The site on this gene transfer agent family protein from Rhodobacterales posed a problem of mixed chemistry: exposed methionine, leucine and alanine side chains lay among charged ones. A binder had to cover that greasy surface without stranding the charges around it.

Target sequence: MMANRFKGEVAIDCEGSRYTLRMDMLALAAFEDATGENALAWAEAAEGGQAAVGDMIEMIRCTLARHHPEADYRLAGDILSEDPGVLLRLFRAASPELAQDDPEDGPEDGPGKPLPAPAAG

Starting binder: PPFDKKSKKFLFEKVKERFPDAKSELALSVFFNAGVELVEDYVEGEEPSEETKAIFELVQNSKSDPLKEIAEMLEDYLAQ

Computed backbone of the complex, before any changes:
Amino acid sequence: MMANRFKGEVAIDCEGSRYTLRMDMLALAAFEDATGENALAWAEAAEGGQAAVGDMIEMIRCTLARHHPEADYRLAGDILSEDPGVLLRLFRAASPELAQDDPEDGPEDGPGKPLPAPAAG
Amino acid sequence: PPFDKKSKKFLFEKVKERFPDAKSELALSVFFNAGVELVEDYVEGEEPSEETKAIFELVQNSKSDPLKEIAEMLEDYLAQ
């Protein structure tokens, strides 16, 4: 019914369809191949609120690849607009052992942060 | 299963030592877990799927040290 969180999957409804996203090795490697960027450095920047929106959209497109290989940049942009926190959800779902501390006590941040950083600062 | 909870905890500490410049433990854990999943998929069953083989090749050709390095650390652990 919902995406399989055991596999780090996140489900989102967008424009009447349901999409399953997964930040897995396919997504990370595809992001690096598509952008030429270091995906770890990008993820760190994204957590610090420094990720360019275009890269956020590209990562979302990459996380769609496992279940929705036809997904394009436009759909990924629509998904980001539908759920601005989707990348944070993907980061958390992809790291279940560290997410065992259910309290993400840092600022879960009110509206306006597209990817809240875990940096309490 | 190739990796249990204790081995993952041990290996993630080794990954943190390998990447001391990493600024985010959460980000590094995402990469670690992706590596665990890939290596488990690769050794699971009799043969890895064609998709798993293709992903492994992407990682081996990656310009990013974290993806390739983590996969190698995990493979080395299993080879012991």

All structures and binding effects described here were computed, and none has been tested experimentally.

The first design was p.Asn33Arg/p.Glu51Asn. Binder Asn33 had hydrogen-bonded to the backbone of target Ala94 and touched Pro96, while Glu51 had formed a salt bridge with target Arg66. It scored below its parent, the starting binder. Arg33 lay against target Lys7 and Pro96, and Asn51 found no lasting partner, so either lost polar interaction could have mattered.

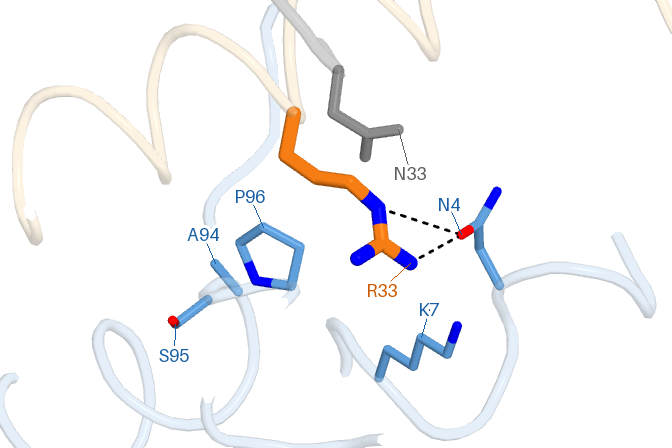
The p.Asn33Arg site near target Lys7, Ala94 and Pro96, with the old side chain gray, the new one orange and target residues blue. Dashes in these pictures mark polar contacts in a single prediction; the text goes by what most predictions agree on, which may be fewer bonds.

Next, p.Ala27Val/p.Ser29Thr/p.Phe31Ala/p.Ala34Val altered binder helix 2. On the target, Ala27 had touched Ala43, Ser29 had hydrogen-bonded to Ser95, Phe31 had covered Leu28, Ala39 and Leu40, and Ala34 had met Asp24 and Met25. Predicted binding was far weaker. No reliable placement emerged, and removing the aromatic ring was just one plausible cause.

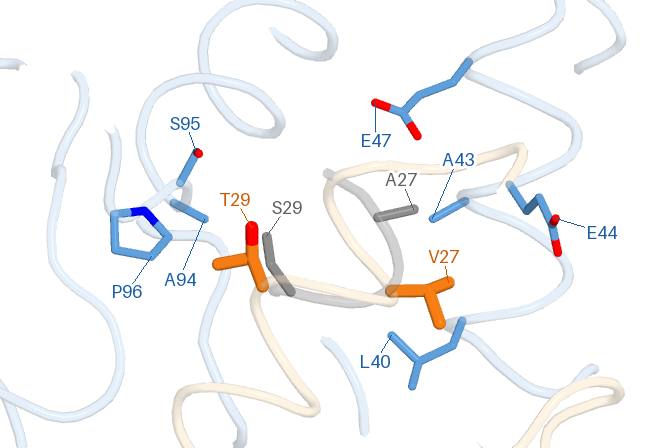
The p.Ser29Thr and p.Ala27Val sites near target Ser95 and Ala43.

In p.Phe31Tyr/p.Leu67Tyr, tyrosines replaced that same ring and a helix 4 leucine that had rested on target Met25, Leu28, Ala29 and Glu32. The pair was computed to be strongly unfavorable. The binding mode became uncertain; these largely nonpolar spots may have lacked room or partners for hydroxyl groups.

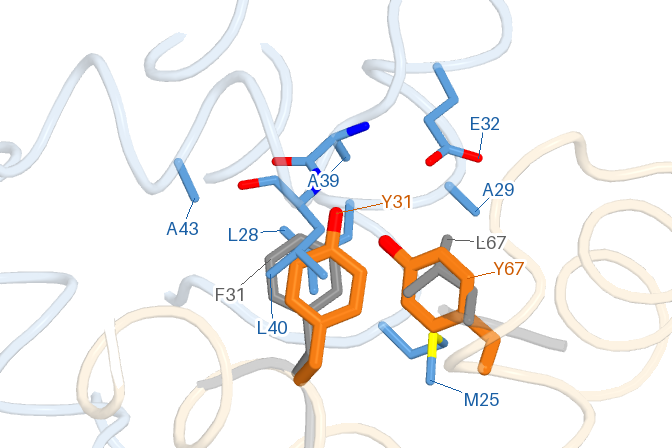
The p.Phe31Tyr and p.Leu67Tyr sites near target Met25, Leu28 and Leu40.

The design p.Glu25Asp/p.Phe31Glu/p.Ala34Phe/p.Ser64Ala changed Phe31 and Ala34 again, along with Glu25, which had no regular partner, and loop residue Ser64, which had hydrogen-bonded to target Glu32. It scored far below the parent and could not be placed reliably. A buried charge at 31 or crowding at 34 might explain that.

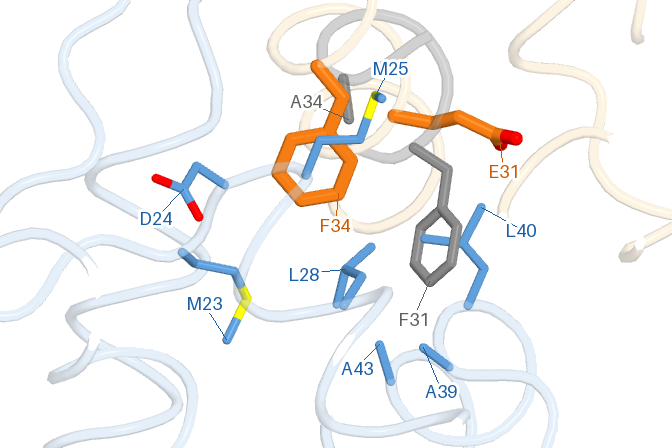
The p.Ala34Phe and p.Phe31Glu sites near target Asp24, Met25 and Leu40.

With p.Ala27Ile/p.Val43Phe, two helix 2 residues grew: Ala27, which had reached only target Ala43, and Val43, which lay outside the interface. This design was predicted to bind far more tightly and became the parent. Ile27 now spanned target Ala43, Glu44, Glu47 and Phe91, while Phe43 made no lasting target contact. Filling space at 27 was the likelier explanation, although neither mutation was tested alone.

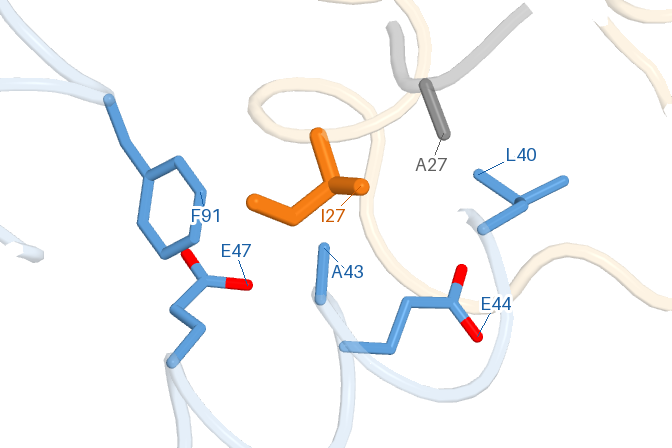
The p.Ala27Ile site near target Ala43, Glu44, Glu47 and Phe91.

Then came p.Lys9Thr/p.Leu28Ser. Lys9 in helix 1 had only grazed target Leu98, whereas Leu28 in helix 2 had leaned on target Leu40. The predicted effect was strongly negative, with no dependable binding mode. Losing the leucine-to-leucine packing seemed the more probable cause.

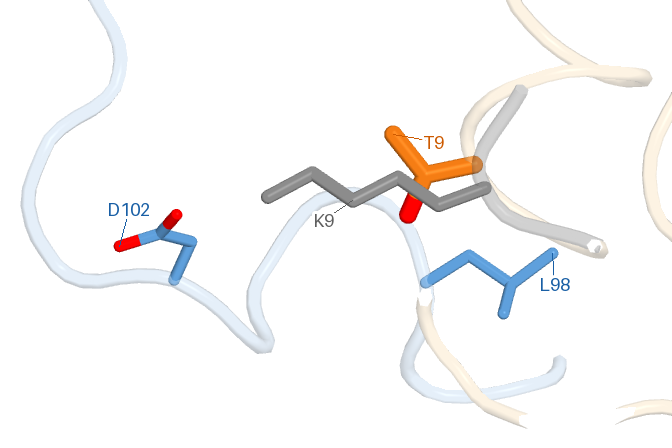
The p.Lys9Thr site near target Leu98 and Asp102, with the variant superimposed on the parent's pose.

In p.Lys23Gly/p.Phe31His, the loop residue whose backbone had bonded to target Glu44 changed together with the ring over target Leu28, Ala39 and Leu40. These were predicted to be highly deleterious. Gly23 kept the backbone bond, and His31 gained one to the backbone of target Leu40 but lost Ala39. A polar ring may have suited this patch poorly, or glycine may have loosened the loop.

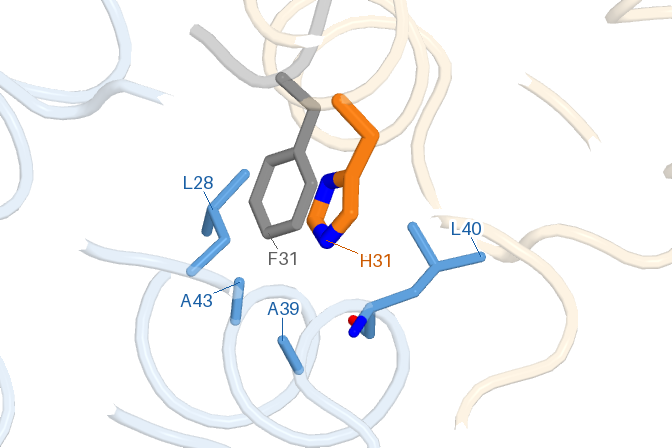
The p.Phe31His site near target Leu28, Ala39 and Leu40.

Another design combined p.Ser24Lys/p.Glu25Val/p.Ser62His/p.Leu67Tyr. Loop residue Ser24 had hydrogen-bonded to target Glu44 and Glu47, Glu25 and Ser62 had brushed target Ala99 and Glu32 respectively, and Leu67 had covered target Met25, Leu28 and Ala29. It scored far below the parent. With the pose unresolved, the lost serine hydroxyl and the bulky tyrosine both remained suspects.

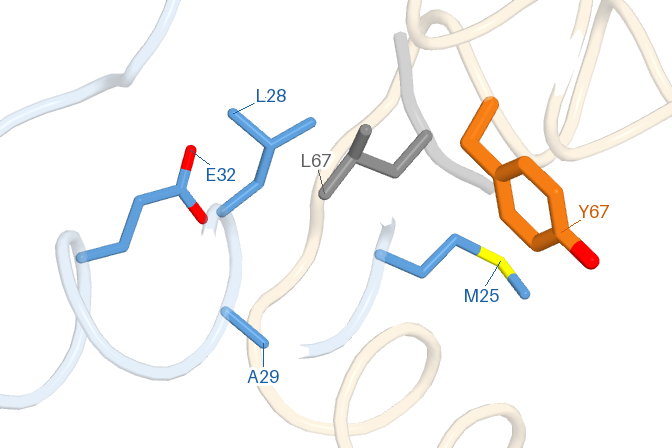
The p.Leu67Tyr site near target Met25, Leu28, Ala29 and Glu32.

The set p.Lys8Phe/p.Phe31Val/p.Ile55Asp/p.Leu67Met replaced Lys8, which had touched target Leu98, and Ile55 in helix 3, which had covered target Met25 and Leu26, plus the familiar Phe31 and Leu67. Binding was predicted to be much weaker. No trustworthy pose resulted, perhaps because the nonpolar face had lost a ring and gained a charge.

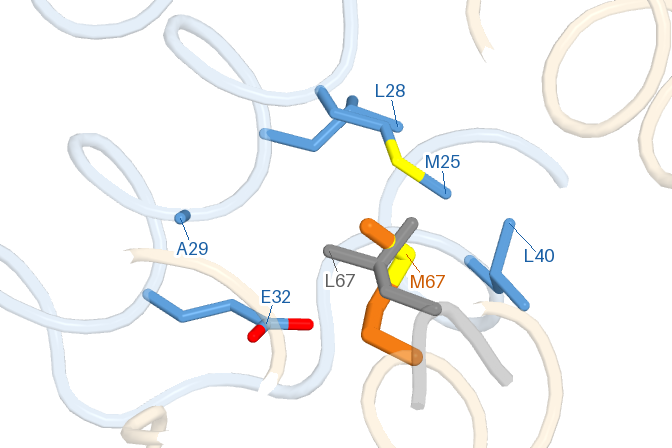
The p.Leu67Met site near target Met25, Leu28 and Ala29.

For p.Phe12Met/p.Val59Leu, the original contacts were Phe12 in helix 1 with target Leu98 and Val59 in helix 3 with target Met25. The pair was computed to be unfavorable. Leu59 still met Met25, but Met12 left the target, and binder Ser29 lost its bond to target Ser95. Weaker support for that loop may have contributed.

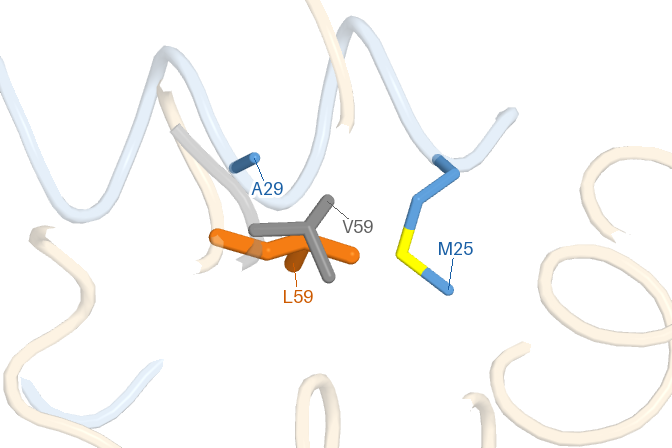
The p.Val59Leu site near target Met25 and Ala29.

The design p.Ile27Ala/p.Ser29Arg/p.Leu58Met/p.Asp65Gly changed the broadly packed Ile27 and three others. On the target, Ser29 had engaged Ser95 and Pro96, Leu58 in helix 3 had touched Ala29 and Asp33, and Asp65 had sat near the like-charged Glu32. The predicted effect was negative. Ala27 retained only target Ala43, Arg29 lay on Ser95, Met58 on Ala29, and Gly65 had no partner. Reduced packing at 27 was a plausible cause.

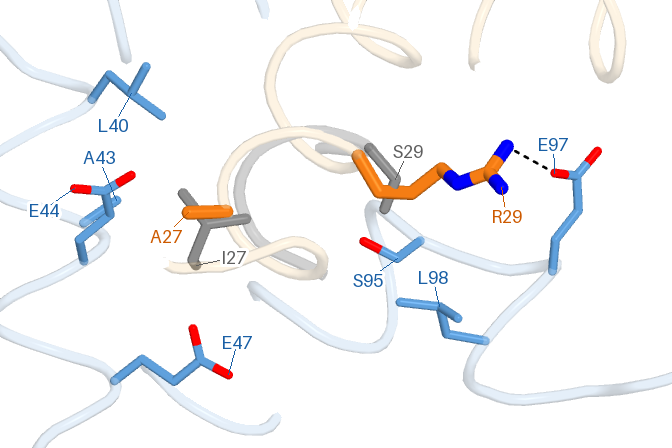
The p.Ile27Ala and p.Ser29Arg sites near target Ala43, Glu47, Ser95 and Glu97.

In p.Lys8Met/p.Leu58Lys/p.Val59Leu/p.Leu67Pro, the outgoing residues had touched target Leu98 (Lys8), Ala29 and Asp33 (Leu58), Met25 (Val59), and Met25, Leu28 and Ala29 (Leu67). It scored far below the parent, and its placement was doubtful. Proline may have distorted helix 4, and lysine brought charge to a partly nonpolar contact.

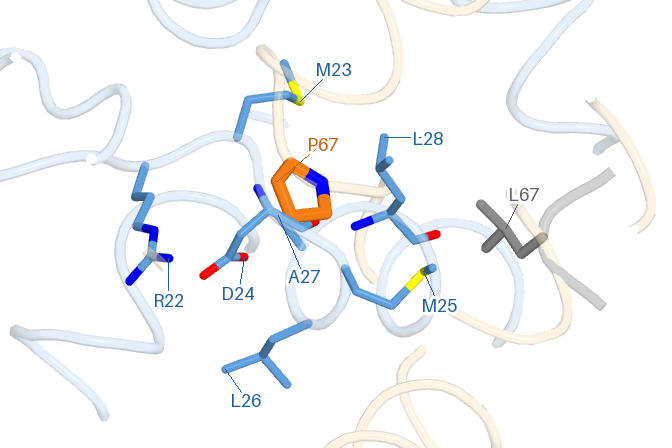
The p.Leu67Pro site near target Met25 and Leu28, with the variant overlaid on the parent's pose.

Next, p.Glu37Asp/p.Pro66Gly shortened a helix 2 glutamate paired with target Arg22 and removed a helix 4 proline resting on target Leu40. This was predicted to be strongly deleterious. Asp37 formed salt bridges with target Lys7, Arg22 and Arg66, but Gly66 scarcely reached Leu40, and the binder shifted, pulling its Lys23 and Ser24 off target Glu44. The added ion pairs apparently could not offset the displacement.

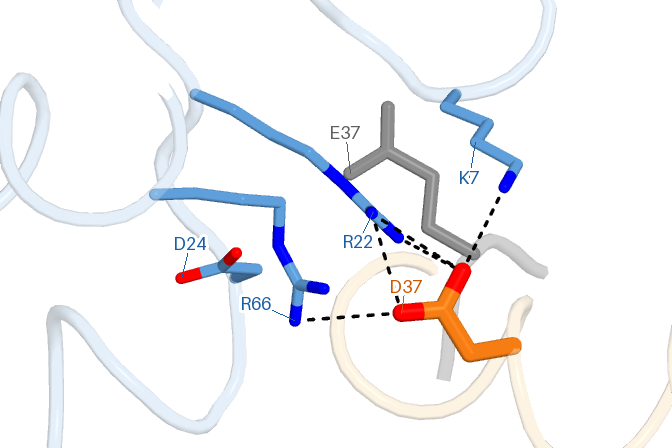
The p.Glu37Asp site near target Lys7, Arg22 and Arg66.

The pair p.Ser29Arg/p.Leu58Met then appeared by itself, replacing the serine at target Ser95 and Pro96 and the leucine at target Ala29 and Asp33. It was predicted to bind more tightly and was carried forward. Arg29 formed a salt bridge with target Glu97, and Met58 spread over target Leu26, Ala29 and Ala30; either could have helped. The earlier loss with this pair therefore probably came from p.Ile27Ala, p.Asp65Gly or both.

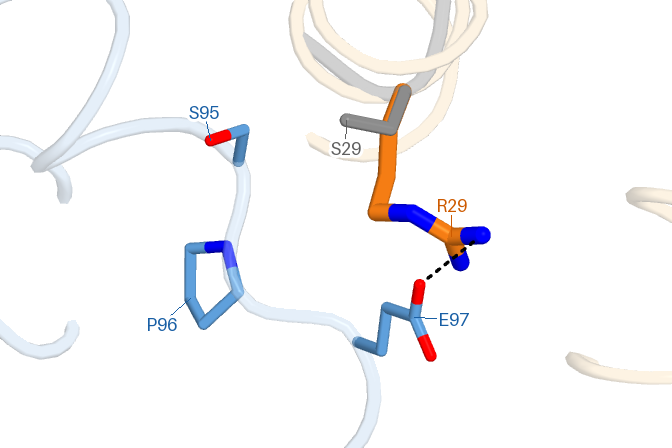
The p.Ser29Arg site near target Ser95, Pro96 and Glu97.

With p.Ile55Tyr/p.Met58Phe, aromatics replaced the isoleucine on target Met25 and Leu26 and that newly spread methionine. The predicted effect was strongly negative. Tyr55 kept only target Leu26, and Phe58 touched target Ala29 and Asp33. Rigid rings seemed to follow this surface less well than aliphatic chains.

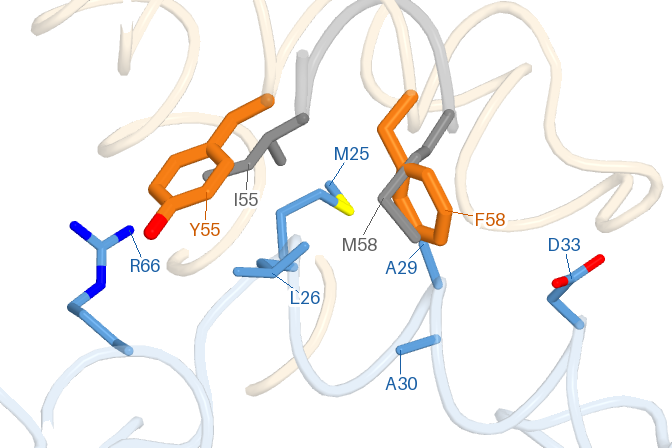
The p.Met58Phe and p.Ile55Tyr sites near target Met25, Leu26, Ala29 and Asp33.

In p.Ala22Ile/p.Leu26Arg, loop residue Ala22 had skimmed target Glu44, and Leu26 in helix 2 had contacted target Phe91 and Ser95. The design was computed to be favorable and became the parent. Ile22 packed against target Leu40 and Glu44, while Arg26 kept Phe91 and paired with Glu47. These gains apparently outweighed any repulsion from nearby target Arg92.

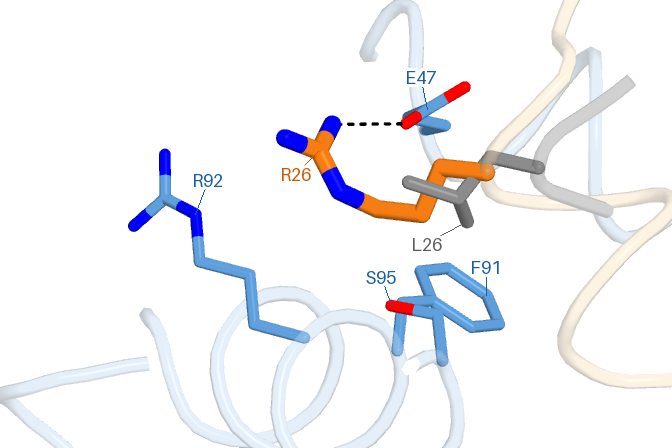
The p.Leu26Arg site near target Glu47, Phe91 and Arg92.

Then came p.Pro2Leu/p.Glu37Gln/p.Phe56Met/p.Pro66Thr. Pro2 and Phe56 had no regular target partners, Glu37 had paired with target Arg22 close to the like-charged Asp24, and Pro66 had touched target Asn38 and Leu40. It scored above the parent and replaced it. Gln37 hydrogen-bonded to Arg22, Thr66 bonded to Asn38 while keeping Leu40, and Leu2 and Met56 stayed clear. Relieved repulsion and the threonine bond were plausible contributors.

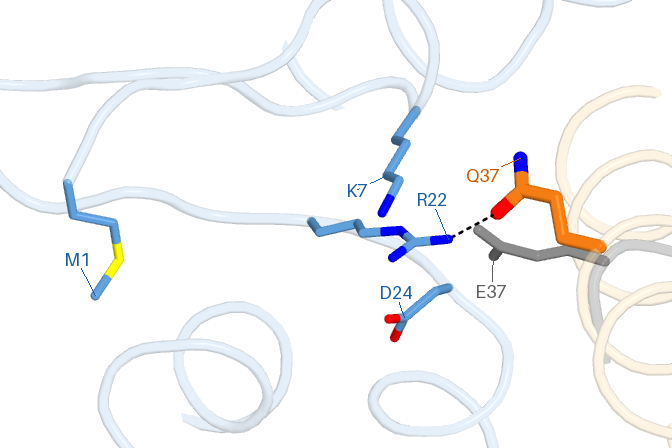
The p.Glu37Gln site near target Arg22 and Asp24.

In p.Lys9Glu/p.Ser64Ala, Lys9 had no steady partner, while Ser64 had hydrogen-bonded to target Glu32 and touched Asn38. The pair was predicted to be neutral, so the parent stayed. Glu9 remained off the target, and Ala64 kept only Asn38, suggesting that the Glu32 bonds added little here.

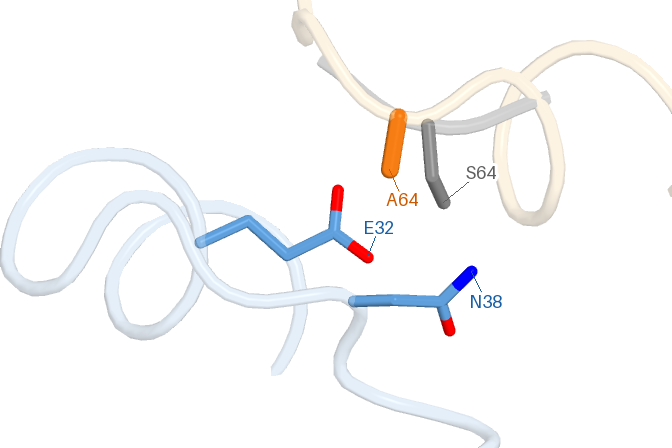
The p.Ser64Ala site near target Glu32 and Asn38.

The best design carried p.Pro2Leu/p.Ala22Ile/p.Leu26Arg/p.Ala27Ile/p.Ser29Arg/p.Glu37Gln/p.Val43Phe/p.Phe56Met/p.Leu58Met/p.Pro66Thr. It was predicted to bind far more tightly than the starting binder, with a confidently modeled interface.

Its sequence was: PLFDKKSKKFLFEKVKERFPDIKSERILRVFFNAGVQLVEDYFEGEEPSEETKAIMEMVQNSKSDTLKEIAEMLEDYLAQ

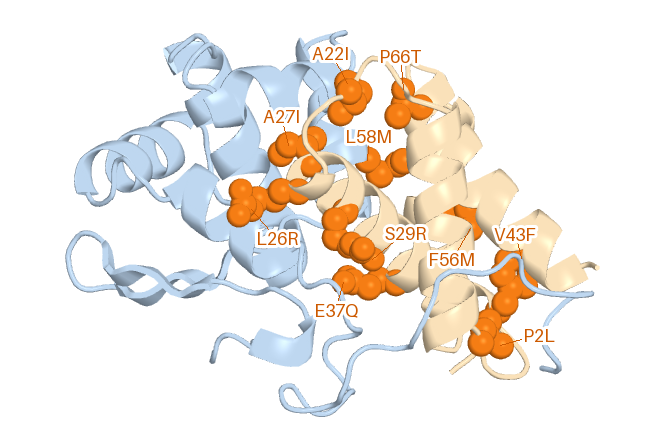
The final complex, with the target pale blue, the binder pale orange and side chains that differ from the start as orange spheres.

Overall, the predictions favored a closely fitted nonpolar center. Binder Phe31, Leu28 and Ile22 gathered around target Leu40, Ile27 reached from target Ala43 to Phe91, and Val30 also met Phe91. Binder Ala34 and the aliphatic Leu38, Ile55, Met58, Val59 and Leu67 covered the target stretch from Met25 to Ala30. Every design that replaced Phe31 or Leu67 scored far lower, though always with other mutations present.

At the rim, the predictions favored arginines at binder 26 and 29 near target Glu47 and Glu97, neutral Gln37 between target Arg22 and Asp24, and Thr66 beside target Asn38, with Ser24, Asn33 and Glu51 keeping their polar contacts. They argued against polar or charged groups in the center, aromatics at binder 55, 58 or 67, proline at 67, and shrinking the side chains at 27 or 66. Because the mutations came in groups, these preferences remained inferences.